The binder, an antibody Fv, covers a largely helical surface of an XRE family transcriptional regulator from Bacillales, where leucine, phenylalanine and alanine side chains lie among polar and charged ones. All structures and binding effects described here are computed, and none is measured.

Target sequence: MKNYNLIRARKNKGYTQVELSNILKCNKSTISNWENGVSSPTLRMAFALSAILESDINVLFQDYKVQEFQSMNTA

Starting Fv: VH: EVQLVESGGGLVQPGGSLRLSCAASGFTFSSYAMSWVRQAPGKGLEWVSVILPGGSTDYADSVKGRFTISRHNSKNTLYLQMNSLRAEDTAVYYCARFFSTGLVWGQGTTVTVSS VL: DIVMTQSPSFLSASVGDRVTITCRASQGIIPKAVAWYQQKPGKAPKLLIYAANKLQSGVPSRFSGSGSGTEFTLTISSLQPEDFATYYCQQLFSGGPFTFGQGTKLEIK

Predicted structure:
């Protein structure tokens, strides 16, 4: 299931997936996977997305469980 | 009007347990990320824990393994279960709701951990 | 983890003064991941600025925020009697936990 709130928030800020991935220091494929519902960001990355996209955390991930960060791997 | 009312604070001995509650009103509680933040006497603010609408949680290292944040959405209530309390946990505990990237705060409840 | 350091820790000023409080991150943070709070004695903190430079509804326009990278500022353009309080910056996650600065107490001269 696509996360349309995330896609919309990115596009409203005028970012491509590549541009957003550079800001977050992650791969473009990570952004694409989040938007397409293939994976979920960690809770810490969800808040980073909220700040960068100037979008309410309560809206961006309203319908998804955000992956809890349990390791040194980060997206 | 958003209201957050904390309760359950009190005096407890080291090693003891206490459960804090936060009654929420004036918004759709189940849709909001919630947090606990504490302030030791005469000190600054320290984040404690956060819970998302979907139930994912995170904790400050200082409380991880001892504190558990939870929510009961149909009761509009946020909880903090505090176990193995230490003197360093003495503080005012604030319930907070996220607004964009900032916090909207309740009035706090006081926890004192002392022999 | 990212440490947020405020300066000054104490500031004495007169009504009408322009006041600037600085918050510095120990390393670069995600743009706009900063908030500012006002706290009066015995009261809960009140949100002033979010997303580094956006004024919260109901907050007087004499408050403003700016900054990027590792340095962020809160400015009060003309200090009023009700502005004497302690001010905190907050960084929202950029790969670490939430952190608050240690606070700046603003006192009347």
């Amino acid at each position: 299931m696509k996360n349309y709130n995330l896609i919309r928030a990115r596009k409203n800020k005028g970012y491509t997936q590549v541009e957003l991935s550079n800001i977050l220091k992650c791969n473009k494929s990570t952004i694409s996977n989040w938007e397409n519902g293939v994976s979920s960001p960690t809770l810490r990355m969800a808040f980073a997305l909220s700040a960068i996209l100037e979008s309410d955390i309560n809206v961006l991930f309203q319908d998804y469980k955000v992956q809890e960060f349990q390791s040194m791997n980060t997206a | 009007e958003v209201q957050l009312v904390e309760s359950g604070g009190g005096l407890v001995q080291p090693g003891g347990s206490l459960r804090l509650s936060c009654a929420a009103s004036g918004f759709t509680f189940s849709s909001y990320a919630m947090s606990w933040v504490r302030q030791a006497p005469g000190k600054g603010l320290e984040w404690v824990s956060v819970i998302l609408p979907g139930g994912s949680t995170d904790y400050a290292d200082s409380v991880k393994g001892r504190f558990t944040i939870s929510r009961h959405n149909s009761k509009n209530t946020l909880y903090l279960q505090m176990n193995s309390l230490r003197a360093e946990d003495t503080a005012v505990y604030y319930c907070a709701r996220f607004f964009s990237t900032g916090l909207v705060w309740g009035q706090g409840t006081t926890v004192t951990v002392s022999s | 983890d990212i440490v947020m350091t405020q300066s000054p820790s104490f500031l004495s000023a007169s009504v009408g003064d322009r006041v600037t409080i600085t918050c510095r991150a120990s390393q670069g943070i995600i743009p706009k991941a900063v908030a500012w709070y006002q706290q009066k004695p015995g009261k809960a903190p009140k949100l002033l600025i979010y997303a580094a430079n956006k004024l919260q509804s109901g907050v007087p326009s004499r408050f403003s925020g700016s900054g990027s990278g590792t340095e962020f500022t809160l400015t009060i353009s003309s200090l009023q009697p009700e502005d004497f309080a302690t001010y905190y910056c907050q960084q929202l996650f950029s790969g670490g936990p939430f952190t608050f600065g240690q606070g700046t107490k603003l006192e009347i001269k």

Numbering is sequential along each chain. Binder residues are marked HC (heavy chain) or LC (light chain), and unmarked residues belong to the target. Each mutant is compared with the parent sequence, the best design up to that point.

## HC S31A

HC S31A is predicted to leave binding essentially unchanged and is not kept. Serine and alanine alike only graze Asn58 from this CDR-H1 position, so the hydroxyl appears dispensable in this pose.

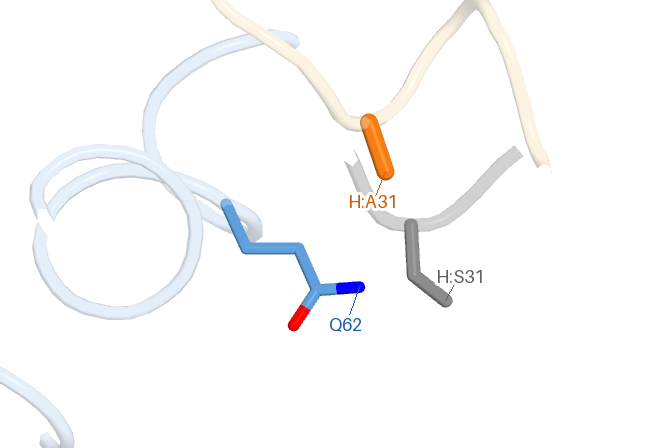
HC S31A near Gln62, with the old side chain gray, the new one orange and the target blue. Each close-up shows one of several predicted models, with close polar atoms joined by dashes; some don't hold up in repeat predictions, and the text doesn't count them.

## LC K32Y

In CDR-L1, LC K32Y is predicted to stabilize the complex greatly. Lysine contacts only Glu54, forming a salt bridge. In a shifted pose, tyrosine lies against Ser50, Ala51, Glu54 and Ser55 and hydrogen-bonds to the Asp56 backbone. The broader contact probably outweighs the lost charge pair, and this mutant becomes the parent sequence.

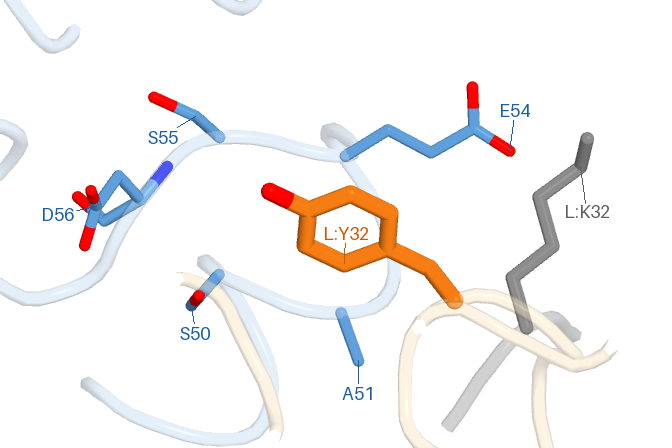
LC K32Y beside Ser50, Glu54 and Asp56, with the old binder overlaid on the new pose.

## LC Y32V

LC Y32V is predicted to diminish binding sharply. Valine still touches Ala51 and Glu54 but loses Ser50, Ser55 and the Asp56 hydrogen bond, as expected of a short side chain without a donor. LC Ile30 and LC Phe93 also part from Ala51.

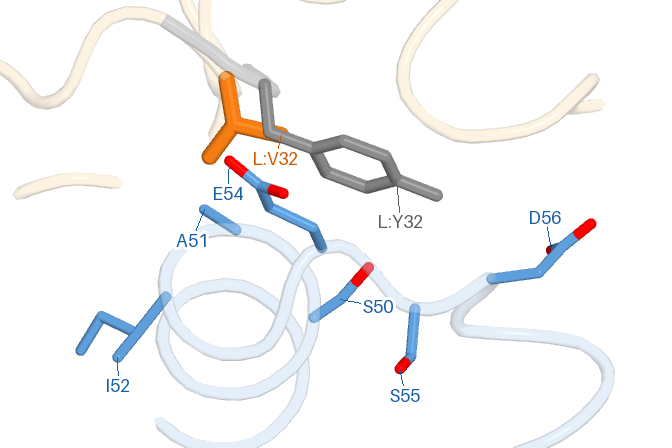
LC Y32V beside Ala51, Glu54 and Asp56.

## LC Y32W

A larger ring, LC Y32W, is predicted to destabilize the complex. Tryptophan covers the same four residues as tyrosine but makes no bond to Asp56, and the pose shifts, separating HC Ser56 from Val66. Aromatic surface alone seems insufficient to match tyrosine.

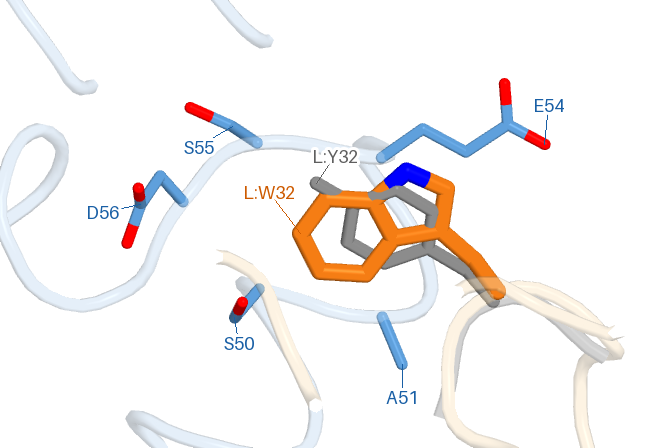
LC Y32W beside Ser50, Ala51, Glu54 and Ser55.

## LC Y32K/F93Y/F98I

Together, LC Y32K/F93Y/F98I are predicted to diminish binding. Lysine exchanges the tyrosine's wider contacts for the Glu54 salt bridge, and the pose moves. In CDR-L3, LC Tyr93 meets Leu43, Arg44 and Phe47 instead of Ala51 and Ile52, while LC Ile98 loses the phenylalanine's contact with Phe47. The cost cannot be assigned to one replacement.

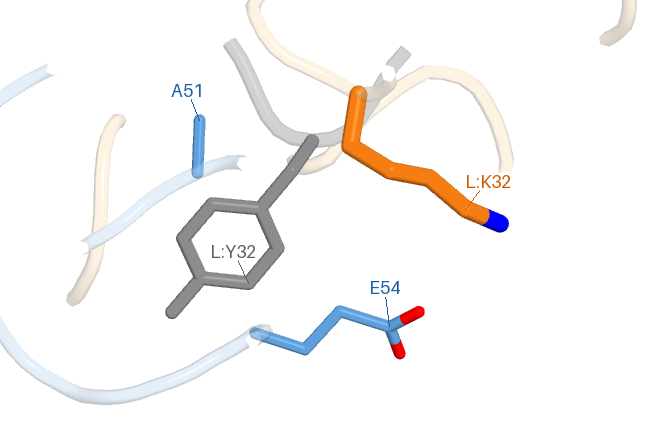
LC Y32K near Ala51 and Glu54, with the old binder overlaid on the new pose.

## HC S31A and LC I30H/Y32P

Combining HC S31A with LC I30H/Y32P is predicted to destabilize the complex severely. No reliable pose emerges, so the new contacts are unknown. Proline removes the tyrosine ring and hydroxyl and might distort CDR-L1, but its effect is not isolated.

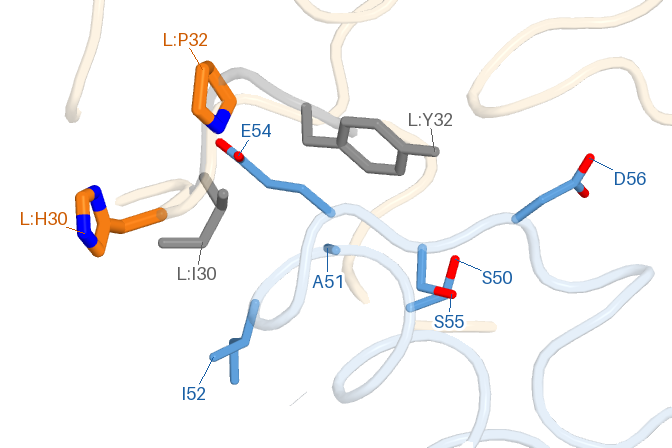
LC I30H/Y32P overlaid on the parent pose near Ala51, Ile52 and Asp56.

## LC Y32H

Histidine, introduced by LC Y32H, is predicted to diminish binding. Although aromatic and able to hydrogen-bond, it holds no lasting contact where tyrosine reaches from Ser50 to Asp56. The bond from HC Ser56 to Val66 also disappears.

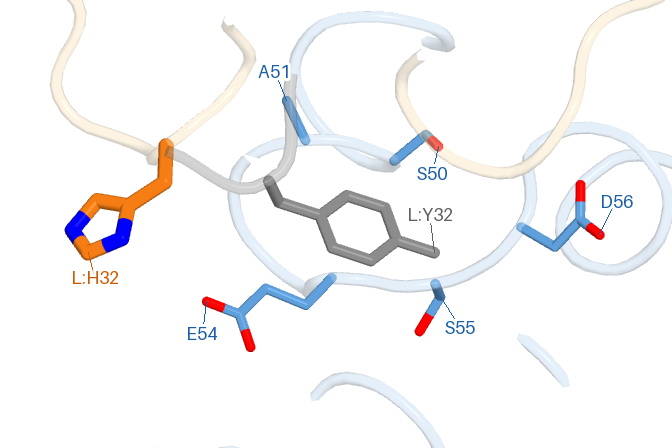
LC Y32H beside Ser50, Glu54 and Asp56.

## HC Y32L

In CDR-H1, HC Y32L is predicted to destabilize the complex. Both side chains rest against Asn58, so the contacts do not explain the difference. A flat ring may suit the planar amide better than a branched chain does.

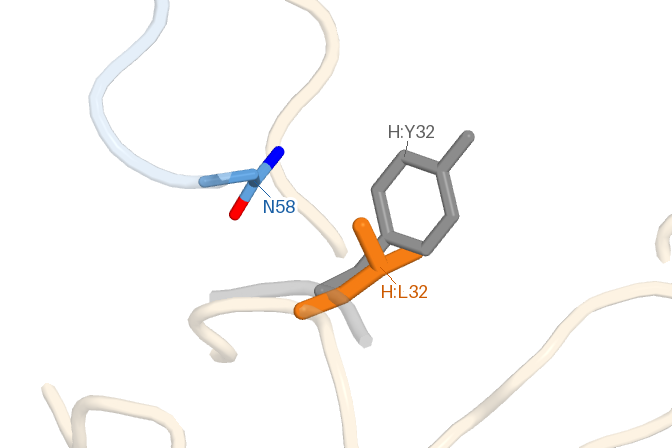
HC Y32L beside Asn58.

## LC I30W

Predicted binding is about the same with LC I30W, and the parent sequence stands. Tryptophan contacts Ala51 and Ile52 just as isoleucine does, suggesting that the site accepts extra bulk without rewarding it.

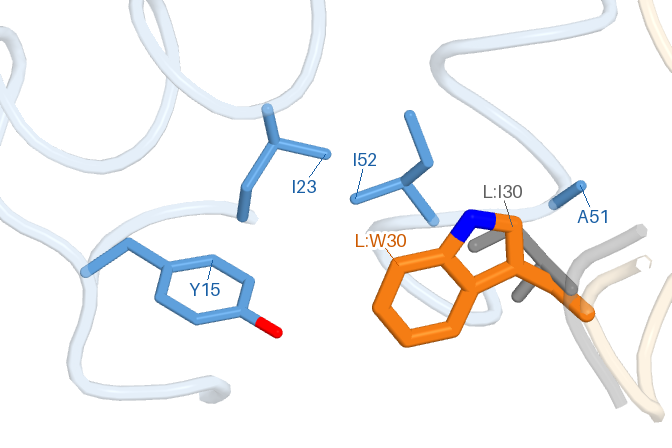
LC I30W near Tyr15, Ile23, Ala51 and Ile52.

## HC L52V

The CDR-H2 replacement HC L52V is predicted to diminish binding. Valine keeps leucine's partners, Leu43 and Phe47, though its shorter reach may loosen the fit. Other contacts are both gained and lost, with HC Asp58 leaving Leu43, so the cause is uncertain.

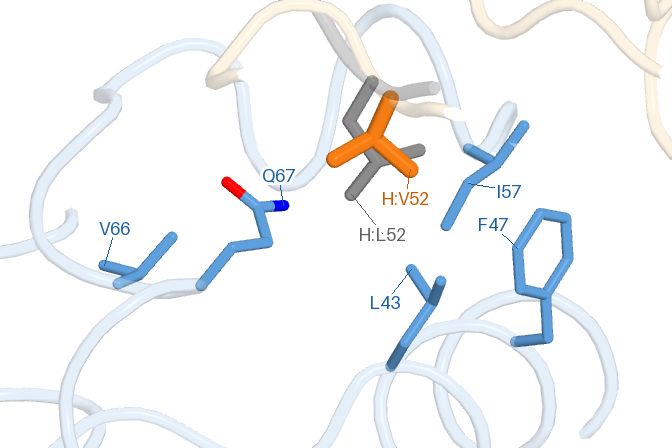
HC L52V beside Leu43 and Phe47.

## HC L52W

HC L52W is predicted to destabilize the complex greatly. The mutant cannot be placed on the target with confidence. The indole may be too large for the space that leucine fills against Leu43 and Phe47.

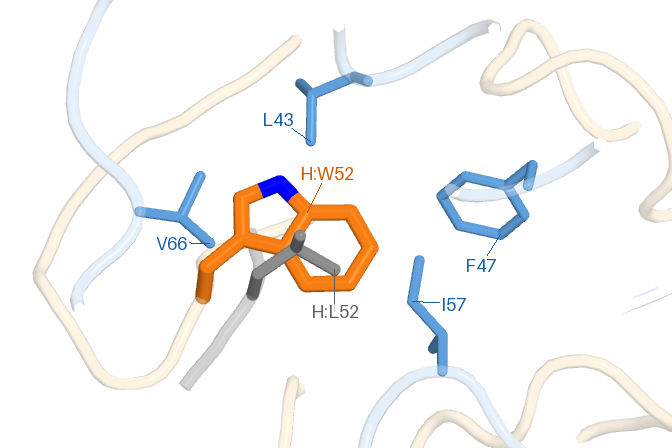
HC L52W with Leu43, Phe47, Ile57 and Val66.

## LC Y32S

A small polar replacement, LC Y32S, is predicted to diminish binding. Serine touches Ala51 and hydrogen-bonds to its backbone but reaches none of tyrosine's other partners. A hydroxyl without the ring apparently recovers too little.

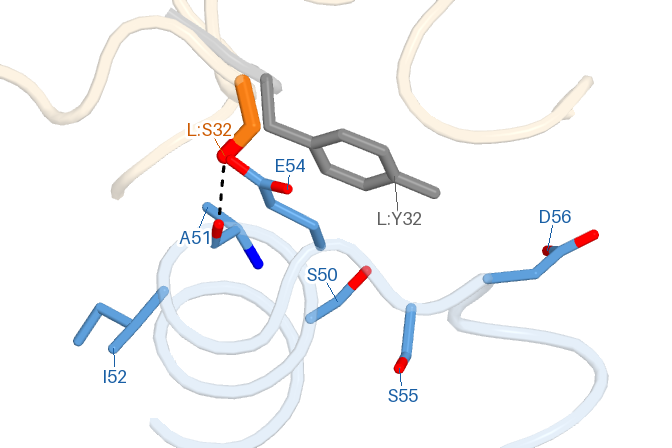
LC Y32S beside Ala51, Glu54 and Asp56.

## HC Y32R/S56G and LC G96S

The mutant carrying HC Y32R/S56G and LC G96S is predicted to destabilize the complex. HC Arg32 only brushes Asn58, against which tyrosine rests, and HC Gly56 gives up the hydrogen bond to Val66. LC Ser96 touches and hydrogen-bonds to Arg44, already a partner of the glycine backbone, which seemingly does not offset the losses.

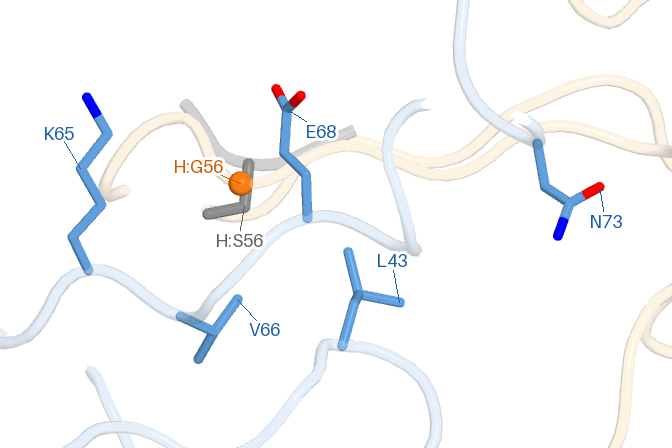
HC S56G near Leu43 and Val66.

## HC S56I/D58T/F98G

HC S56I/D58T/F98G is predicted to diminish binding drastically and yields no dependable pose. It removes the side chains that hydrogen-bond to Val66, pair with Arg44 and, from CDR-H3, cover Phe47 and Ile57. Any of these losses could contribute.

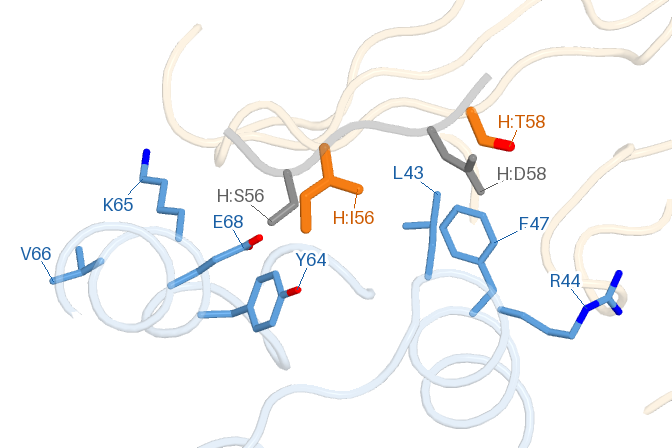
HC S56I/D58T with Leu43, Arg44 and Val66.

## HC L52T

With HC L52T, binding is predicted to diminish. Threonine retains Leu43 but loses Phe47, consistent with a short, polar side chain suiting this hydrophobic patch less well than leucine.

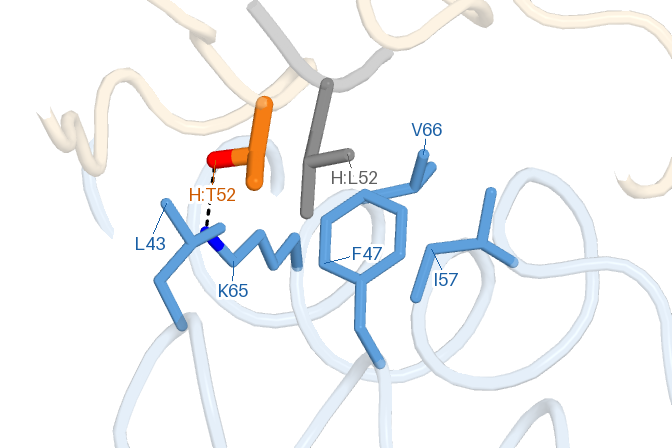
HC L52T beside Leu43 and Phe47.

## HC V50A

HC V50A, also in CDR-H2, is predicted to boost binding. Alanine keeps Leu43 and gives up Phe47. As the pose shifts, HC Leu52 reaches Ile57 and HC Asp58 settles against Arg44, while HC Ser56 leaves Val66. The smaller side chain may let its neighbors seat better. This mutant becomes the parent sequence.

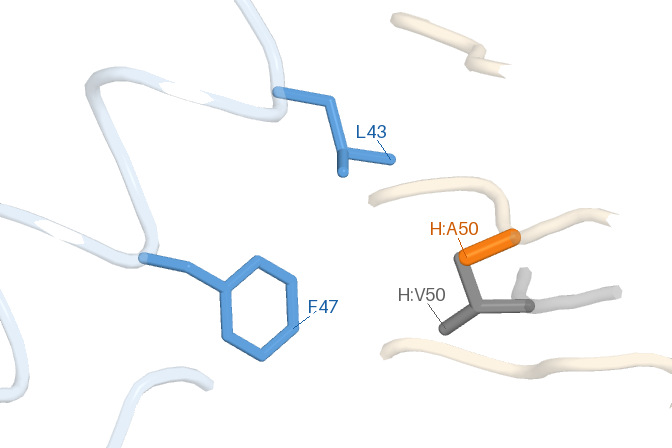
HC V50A beside Leu43 and Phe47.

## HC P53L/F98L and LC Y32K

Joining HC P53L/F98L with LC Y32K is predicted to stabilize the complex. HC Leu53 lies against Asn58 and Phe61, whereas proline only skims Phe61. HC Leu98 preserves the contacts with Phe47 and Ile57 and the backbone bond to Asn58. LC Lys32 gives up the tyrosine's contacts and scarcely reaches Glu54.

The pose shifts, adding hydrogen bonds from HC Ser31 to Lys65, the HC Gly54 backbone to Ser40, and HC Ser56 to the Pro41 backbone. Heavy-chain gains plausibly outweigh the loss of tyrosine, although no replacement can be credited alone. All three enter the parent sequence.

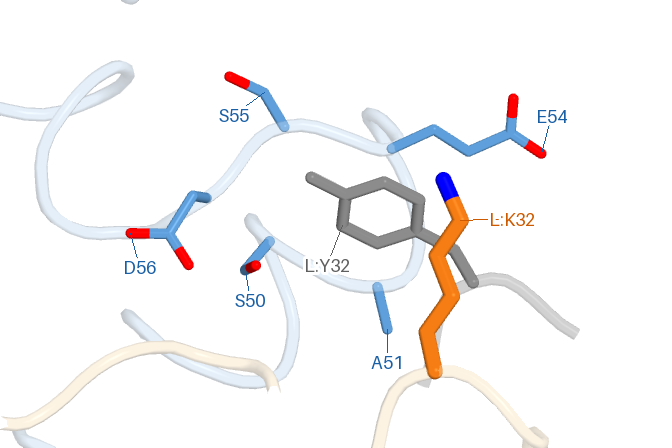
LC Y32K beside Ser50, Glu54 and Asp56.

## HC L53N/T101Y and LC F98V

HC L53N/T101Y with LC F98V is predicted to diminish binding steeply. HC Asn53 hydrogen-bonds to the Phe61 backbone but leaves Asn58, and HC Tyr101, like threonine, hardly meets Asp56. LC Val98 loses both Leu43 and Phe47. Hydrogen bonds from HC Ser31 to Lys65 and HC Ser100 to Asp56 also vanish, so the penalty may have several sources.

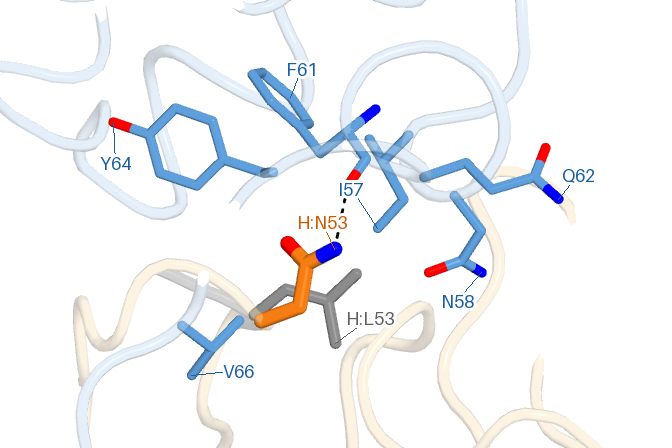
HC L53N beside Asn58 and Phe61.

## The resulting interface

The best design carries HC V50A/P53L/F98L, with the light chain back at its starting sequence. Its modelled interface is confident, and it is predicted to bind far better than the starting Fv.

Final Fv: VH: EVQLVESGGGLVQPGGSLRLSCAASGFTFSSYAMSWVRQAPGKGLEWVSAILLGGSTDYADSVKGRFTISRHNSKNTLYLQMNSLRAEDTAVYYCARLFSTGLVWGQGTTVTVSS VL: DIVMTQSPSFLSASVGDRVTITCRASQGIIPKAVAWYQQKPGKAPKLLIYAANKLQSGVPSRFSGSGSGTEFTLTISSLQPEDFATYYCQQLFSGGPFTFGQGTKLEIK

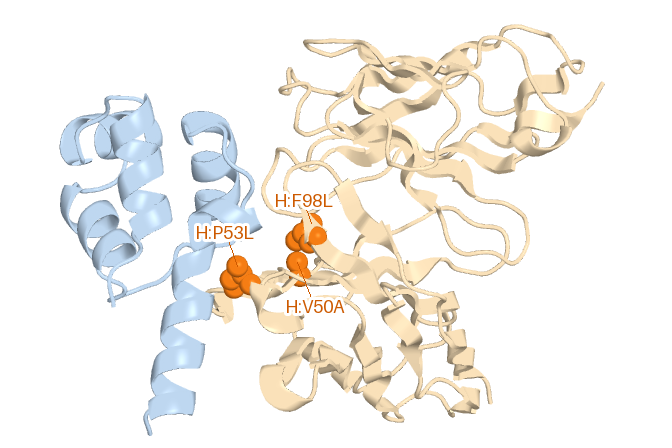
The final complex, with the target pale blue, the binder pale orange and side chains that differ from the start as orange spheres.

The predictions favor hydrophobic cover for Leu43, Phe47, Ile57 and Phe61, supplied by HC Leu52, HC Leu53, HC Leu98 and LC Phe98, with a small residue at HC 50. Asn58 is held by the ring of HC Tyr32 and by backbone hydrogen bonds from HC Ala33 and HC Leu98. Serines add polar contacts, notably HC Ser100 with Ser50, Asp56 and the Ile57 backbone. LC 30 accepts either isoleucine or tryptophan against Ala51.

Among single replacements at LC 32, the predictions prefer tyrosine, probably for combining broad packing with a bond to Asp56. The final design does without it, and its value there is untested. The changes to avoid are shorter, polar or much bulkier residues at HC 52 and leucine at HC 32. Less certainly, because they appear only in combinations, the predictions also disfavor aliphatic residues at LC 98, glycine at HC 98 and proline at LC 32.